# An antibody Fv against a bacterial anti-anti-sigma factor

The binder, an antibody Fv, covered a mostly helical face of a bacterial anti-anti-sigma factor, where a glutamate-rich stretch lay beside a patch of hydrophobic side chains. All structures and binding effects described here were computed, and experiments would be needed to confirm them.

Target: MSEVFKVTSRQAGKFIVIAVEGYINNLAGEKVLDEFNRRTAEGYRHFVLNLEKTQLVNSIGVSILIEMIEKTQEFNGSLAFCSLLPIIAKTFKIMGLTQYARVYETEAEAIAG

Starting design: VH: QVQLKESGPGLVAPSQSLSITCTVSGFSLTDHSVHWVRQPPGKGLEWLGVIWSSGRTNYNSALMSRLSINRDNSKSQVFLKLNSLQTDDTAIYYCARRSGRLGLSFHYWGQGTLVTVSA VL: DIQMTQSPASLSASVGETVTITCRASENIGFLLAWYQHKQGKSPQLLVYNAFNFAEGVPSRFSGSGSGTQFSLKINSLQPEDFGSYYCQHRSLQSITFGGGTKLEIK

Predicted starting complex, target first:
Amino acid sequence: MSEVFKVTSRQAGKFIVIAVEGYINNLAGEKVLDEFNRRTAEGYRHFVLNLEKTQLVNSIGVSILIEMIEKTQEFNGSLAFCSLLPIIAKTFKIMGLTQYARVYETEAEAIAG
Amino acid sequence: QVQLKESGPGLVAPSQSLSITCTVSGFSLTDHSVHWVRQPPGKGLEWLGVIWSSGRTNYNSALMSRLSINRDNSKSQVFLKLNSLQTDDTAIYYCARRSGRLGLSFHYWGQGTLVTVSA
Amino acid sequence: DIQMTQSPASLSASVGETVTITCRASENIGFLLAWYQHKQGKSPQLLVYNAFNFAEGVPSRFSGSGSGTQFSLKINSLQPEDFGSYYCQHRSLQSITFGGGTKLEIK
């Protein structure tokens, strides 16, 4: 099994795509938030979190992701998710995150808006 | 150590304006939002609004025509203004800050300041 | 806007009893619900966040449960210091909604 948590980001037009691999818990969630904050400091306001390789998320991780959505509200930007594994999609729905952000099947759809 | 403290006028006449200052310490207003909540006598808690770390605001829709929130980051102060006061604006007014790491909940509160609106 | 309906509005109980307070959301809010204790003359204090996670220093006799639209706060073996009002709270991205509150009186 994979034990490696990884977060990377890249520009796609006006969007920053943040790709997250592994388990989003309190520690990993902080690293995702750090990458988000770094890119907002660079002037980006529109984000897509690609969770294709995210296998698990806990309630503290969800709370950190909602904090990121709230921050995009502060500067009138956007944040969406894409490519959720079925277990992650179910978790987001149960934890109420789907009321806070759009979820797309693919990254291409998320960037297209 | 995170602290918030409200300072208000105590007694205000109807039709006048209310001004309350929340002085914060232990954090920067450019890093954390500050919320306002009130409790009228014998009633529950009512959220009034927020000033976000960016300086943008959101208000309770029932009060937004009369309410404004501003801040002075260099003095670590947040200001609540409520115009056209009525007697049912009598309440204890609180400022509060969330703990982002422990959910979206208000962990830090000021002690509250009572404002009485009476002729 | 999401409405939070809290029940009962008031409750009397003896020291040592167990009580349960409920909160119903008008739509699915997942686990994003907090519970506060508010004693007269004091600031509100966070007890539970994310429906069942404890704030620092909260006695183990308190517990939160529920998800979706139905939530409960349970207080086992009531102590005299548990007297006061209790509120549930949900946050949307634009605003915050408190329940109507439950006043807990010790007989």

Numbering is sequential along each chain, not by an antibody scheme. Binder residues are marked VH or VL, and unmarked residues belong to the target. Each design was made from, and compared with, the best one so far, called the working design.

## The edges of the site and the light-chain contacts

The variant combining VH Arg56 to Tyr with VL Gly30 to Lys behaved as a poorer binder in the prediction. The arginine in CDR-H2 had grazed Gln73 and Asn76, and the glycine in CDR-L1 had lain lightly against Ile94, Met95 and Gly96. The variant could not be placed reliably, and neither substitution could be singled out.

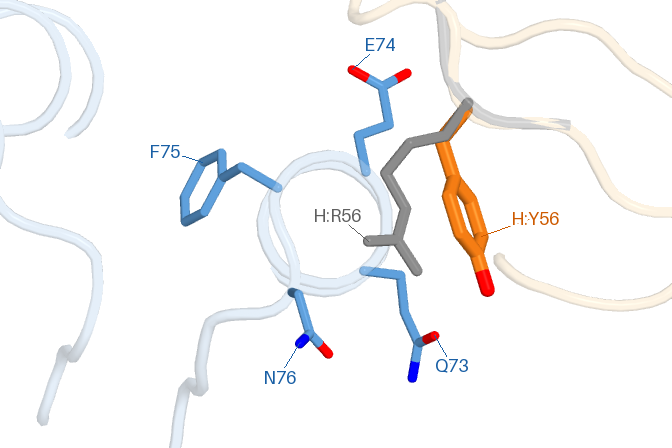
VH Arg56 to Tyr near Gln73, Glu74, Phe75 and Asn76, with the old side chain gray, the new one orange and target residues blue. Each close-up shows one of several predicted models, with close polar atoms joined by dashes; the text counts only contacts that most of the models share.

When VL Phe31 to Tyr was introduced, the modelled complex was weaker. The phenylalanine had packed against Met95, whereas the tyrosine variant had no dependable pose. The added hydroxyl may have been poorly suited to this nonpolar contact.

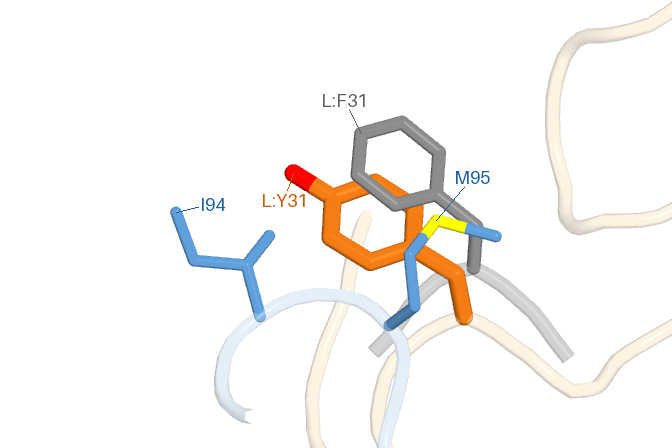
VL Phe31 to Tyr beside Ile94 and Met95.

With VL Arg91 to Trp, the binder was predicted to underperform the working design. This CDR-L3 arginine had formed a salt bridge with Glu70 and a backbone hydrogen bond to Tyr100. No clear binding mode emerged with tryptophan, probably because a bulky, neutral ring could not replace the charge pair.

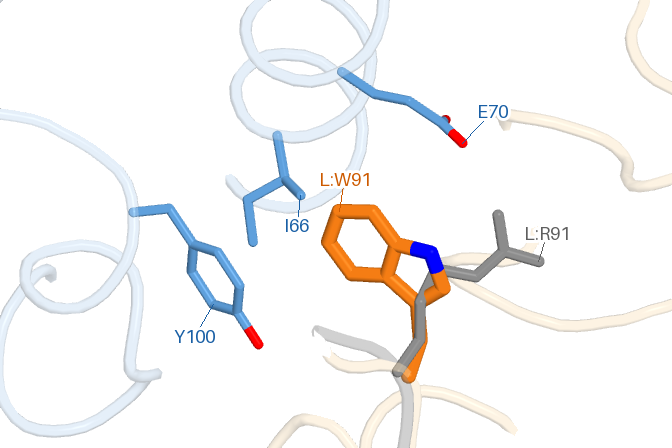
VL Arg91 to Trp with Ile66, Glu70 and Tyr100.

The variant carrying VH Arg56 to Glu and VH Leu104 to Glu behaved as a compromised binder in the model, and its position was uncertain. The arginine had lightly touched Gln73 and Asn76, and the CDR-H3 leucine had packed on Ile66. Adding negative charge near an acidic helix, at the cost of a hydrophobic contact, was a plausible cause.

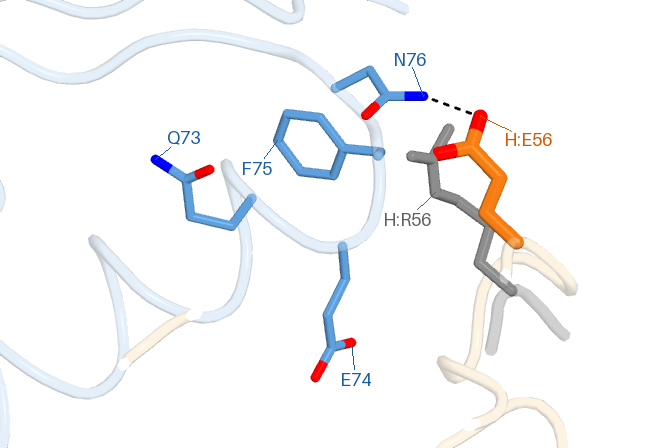
VH Arg56 to Glu near Gln73, Glu74, Phe75 and Asn76.

When VH Arg56 to Ser was introduced alone, the predicted complex was weaker and again lacked a trustworthy pose. The arginine's faint contacts with Gln73 and Asn76 did not explain this. Since tyrosine, glutamate and serine all removed a positive charge, attraction to the acidic surface may have mattered.

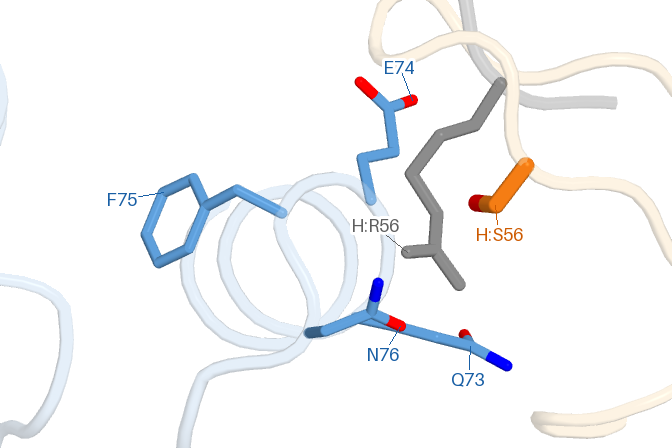
VH Arg56 to Ser near Gln73, Glu74, Phe75 and Asn76.

Assessed with VL Leu93 to Lys, the binder outperformed the working design in the prediction. The CDR-L3 leucine had packed on Ile69 and Tyr100, while the lysine made a backbone hydrogen bond to Gln73. VH Arg56 also gained a hydrogen bond to Asn76, and VH Leu104 packed against Tyr100. The benefit may therefore have come from a reseating of the Fv, as the lysine formed no salt bridge. This became the working design.

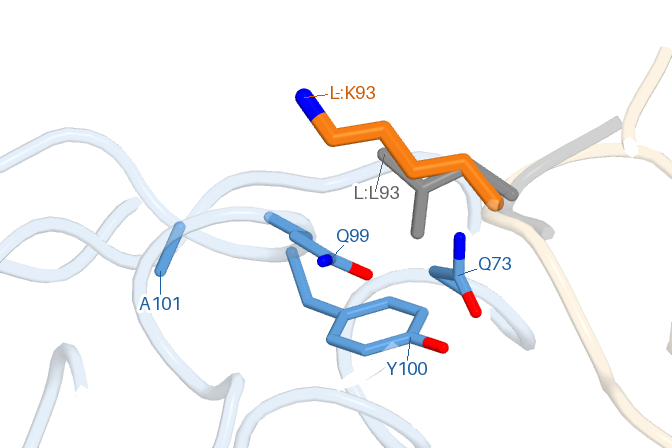
VL Leu93 to Lys with Gln73, Gln99, Tyr100 and Ala101.

## Around Glu74 and Tyr100

The variant pairing VH Ser33 to His with VL Ser92 to Thr was predicted to be a severely compromised binder, with no reliable pose. VH Ser33, in CDR-H1, had hydrogen-bonded to Glu74 through both backbone and side chain, whereas VL Ser92 had only brushed Tyr100. Disruption at Glu74 seemed the likelier cause, although the substitutions were not separated.

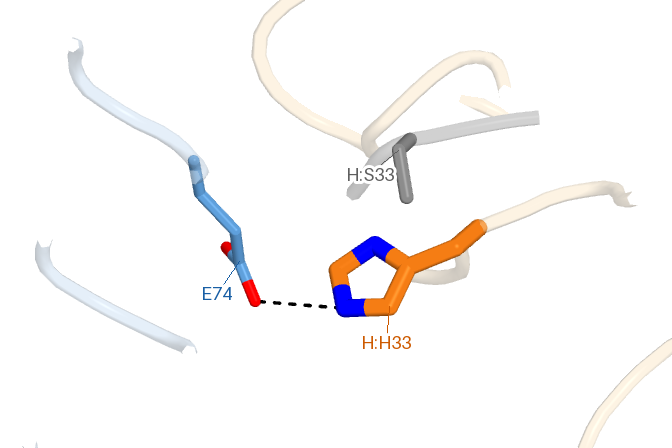
VH Ser33 to His beside Glu74.

When VL Asn28 to Pro and VL Ser92 to Gly were introduced, the modelled complex was essentially no different, and neither was kept. The proline preserved the backbone hydrogen bond to Gln99, presumably through its carbonyl, and the glycine still grazed Tyr100. VH Ser54 gained a hydrogen bond to the Glu74 backbone without evident benefit.

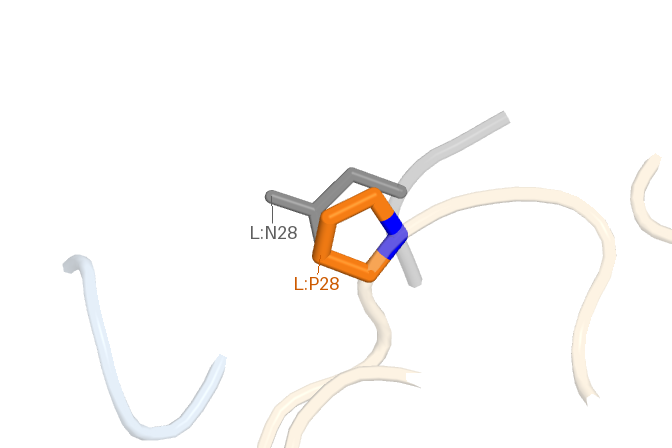
VL Asn28 to Pro, with no target residue close enough to be drawn.

With VH Asp31 to Ser and VL Arg91 to Trp, the binder was predicted to fall far below the working design and could not be positioned with confidence. The aspartate had made no steady contact, but the arginine by then engaged Gln73 as well as Glu70 and Tyr100. Together with the earlier single substitution, this pointed to the loss of the arginine.

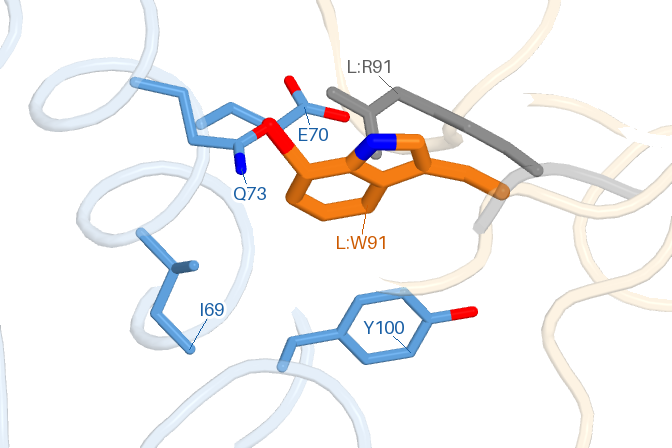
VL Arg91 to Trp with Ile69, Glu70, Gln73 and Tyr100.

The variant with VH His32 to Tyr and VH Ser53 to Gly behaved as an improved binder in the model. The tyrosine, like the histidine, only skimmed Glu74. The glycine gave up the serine's side-chain contacts with Glu74 but retained the backbone hydrogen bonds. VH Arg98 now packed on Glu74 while VH Trp52 ceased to, and VL Phe31 gained a main-chain hydrogen bond with Met95. Glycine may have let CDR-H2 settle more comfortably, but neither substitution could be credited alone. Both were carried forward.

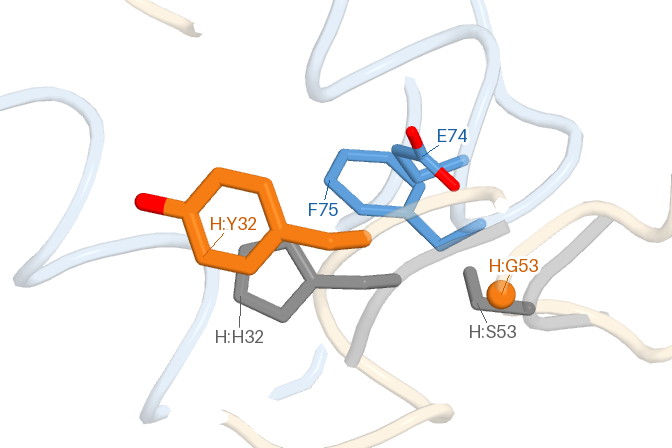
VH Ser53 to Gly and VH His32 to Tyr near Glu74 and Phe75.

When VL Gly30 to Tyr was introduced, the predicted complex was weaker. Where glycine had scarcely touched the target, tyrosine packed along the target's Lys93 to Gly96 and hydrogen-bonded to Gln99. However, backbone hydrogen bonds were lost between VL Asn28 and Gln99, VL Phe31 and Met95, and VH Gly53 and Glu74. The ring appeared to wedge the Fv out of position, so its extra contacts did not pay.

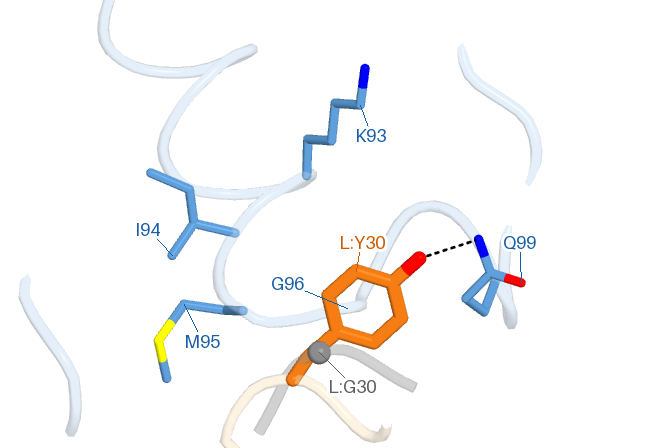
VL Gly30 to Tyr against the target's Lys93, Ile94, Met95, Gly96 and Gln99.

Assessed with VH Ser33 to Pro, the binder greatly underperformed the working design in the prediction, and no credible pose was found. Proline has neither the hydroxyl nor the backbone NH with which serine could bond to Glu74. With the histidine result, this suggested that the position needed a small hydrogen-bond donor.

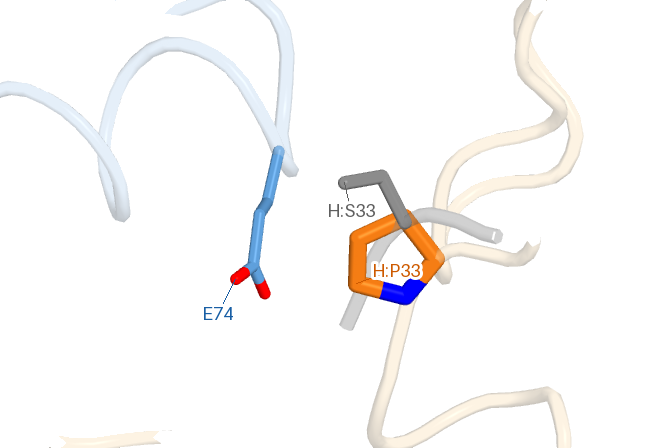
VH Ser33 to Pro beside Glu74.

## CDR-H3 and the hydrophobic patch

The variant VH Leu102 to Lys behaved in the model as a binder equivalent to the working design, and was not retained. Neither side chain made steady contact with the target, so the added charge apparently found no partner.

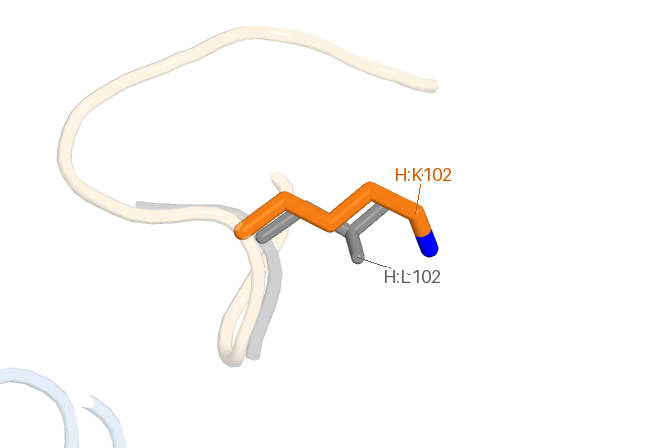
VH Leu102 to Lys, with no target residue close enough to be drawn.

When VL Leu32 to Phe was introduced, the computed complex was tighter. The leucine had packed on Gly96 and Tyr100, and the phenylalanine kept these contacts while also reaching Ile66 and Met95. The larger ring probably filled the hydrophobic patch more completely. This became the working design.

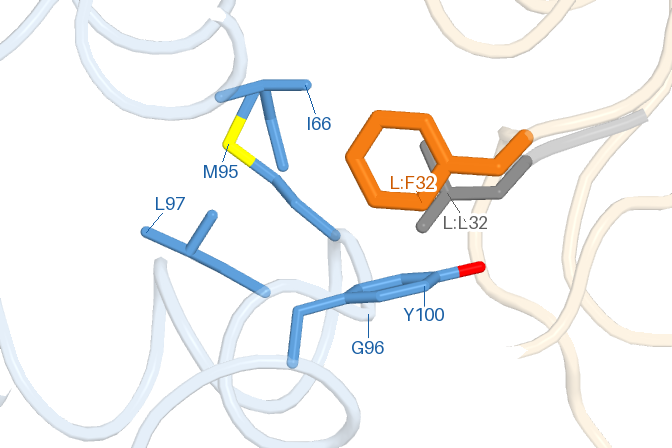
VL Leu32 to Phe among Ile66, Met95, Gly96, Leu97 and Tyr100.

With VH Gly100 to Glu and VL Phe31 to Ile, the binder was predicted to outperform the working design. The isoleucine preserved both the packing and the main-chain hydrogen bond with Met95. The glutamate, replacing a glycine with no steady contact, just touched Glu67, a like-charge approach that did not explain the gain. Nearby, VH Arg101 gained packing on Glu30 and a backbone hydrogen bond to Glu67, and VL Phe32 reached Val62, although VH Arg98 lost its packing on Glu74. These adjustments may have been responsible, and both substitutions were kept without their effects being separated.

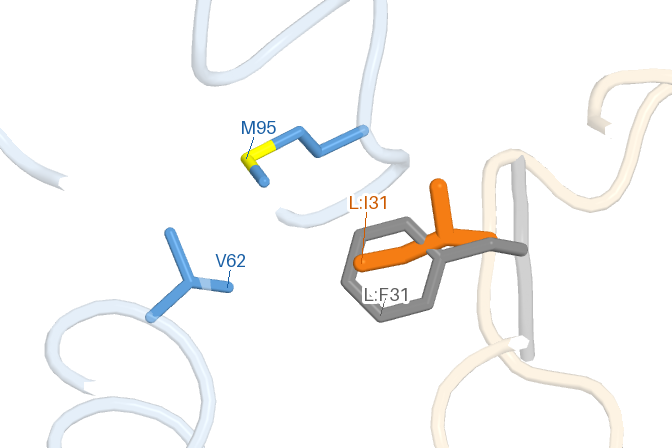
VL Phe31 to Ile near Val62 and Met95.

## CDR-H2 and the light-chain periphery

The variant combining VH Ser54 to Gly with VL Phe54 to Leu was predicted to bind about as well as the working design. The glycine kept the main-chain hydrogen bond with Glu74 but lost the serine's packing on Phe75, and VH Arg101 no longer packed on Glu30. The CDR-L2 position made no steady contact with either side chain. Neither substitution was adopted.

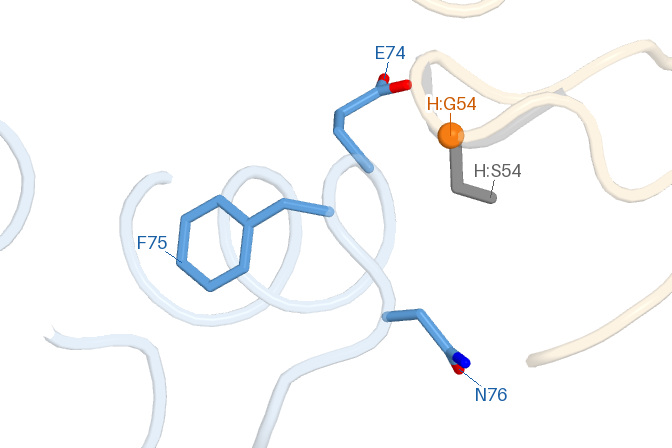
VH Ser54 to Gly near Glu74, Phe75 and Asn76.

When VH Ser54 to Gly was introduced with VL Gln94 to Asn, the modelled complex was much the same, and the working design stood. The glycine again kept the Glu74 bond and lost the Phe75 contact. The asparagine hydrogen-bonded to Gln73, where the glutamine had made no steady contact, but brought no net gain.

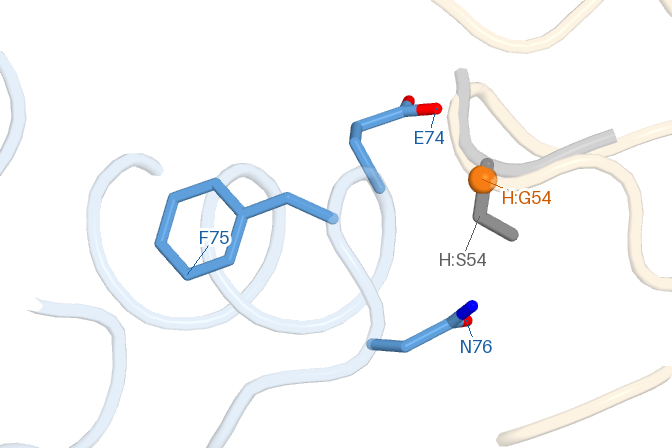
VH Ser54 to Gly, shown with Glu74, Phe75 and Asn76.

## What the target wants from a binder

The best design carried VH Tyr32, Gly53 and Glu100 with VL Ile31, Phe32 and Lys93. It was predicted to bind far better than the starting design, with a confidently modelled interface.

Final design: VH: QVQLKESGPGLVAPSQSLSITCTVSGFSLTDYSVHWVRQPPGKGLEWLGVIWGSGRTNYNSALMSRLSINRDNSKSQVFLKLNSLQTDDTAIYYCARRSERLGLSFHYWGQGTLVTVSA VL: DIQMTQSPASLSASVGETVTITCRASENIGIFLAWYQHKQGKSPQLLVYNAFNFAEGVPSRFSGSGSGTQFSLKINSLQPEDFGSYYCQHRSKQSITFGGGTKLEIK

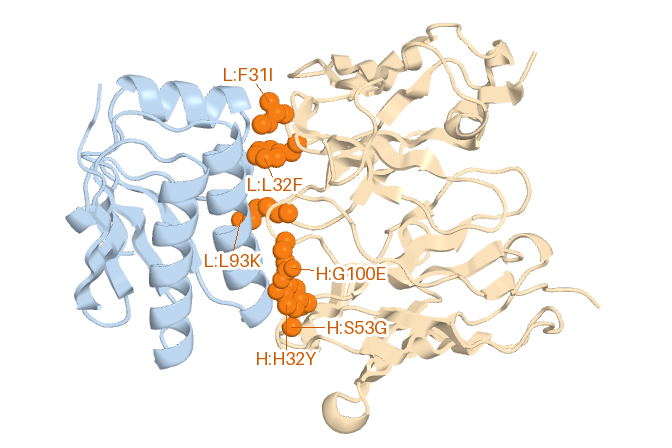
The final complex, with the target pale blue, the binder pale orange and side chains that differ from the start as orange spheres.

On the acidic surface, the predictions favored arginines with defined partners: VL Arg91 at Glu70 and VH Arg56 beside Gln73 and Asn76. VH Arg98 paired with Glu67 and Glu74, and VH Arg101 with Glu30, though neither was varied. Glu74 was best met by a small donor, VH Ser33, and by the backbone of VH Gly53 and Ser54.

On the hydrophobic patch, they favored an aromatic ring at VL 32 against Val62, Ile66, Gly96, Leu97 and Tyr100, a nonpolar side chain at VL 31 against Met95, and leucine at VH 104. Lysine was preferred to leucine at VL 93, near Gln73.

The predictions argued against replacing VL Arg91, VH Arg56 or VH Ser33, against tyrosine at VL 31, and against bulk at VL 30, where new contacts came at the expense of backbone hydrogen bonds.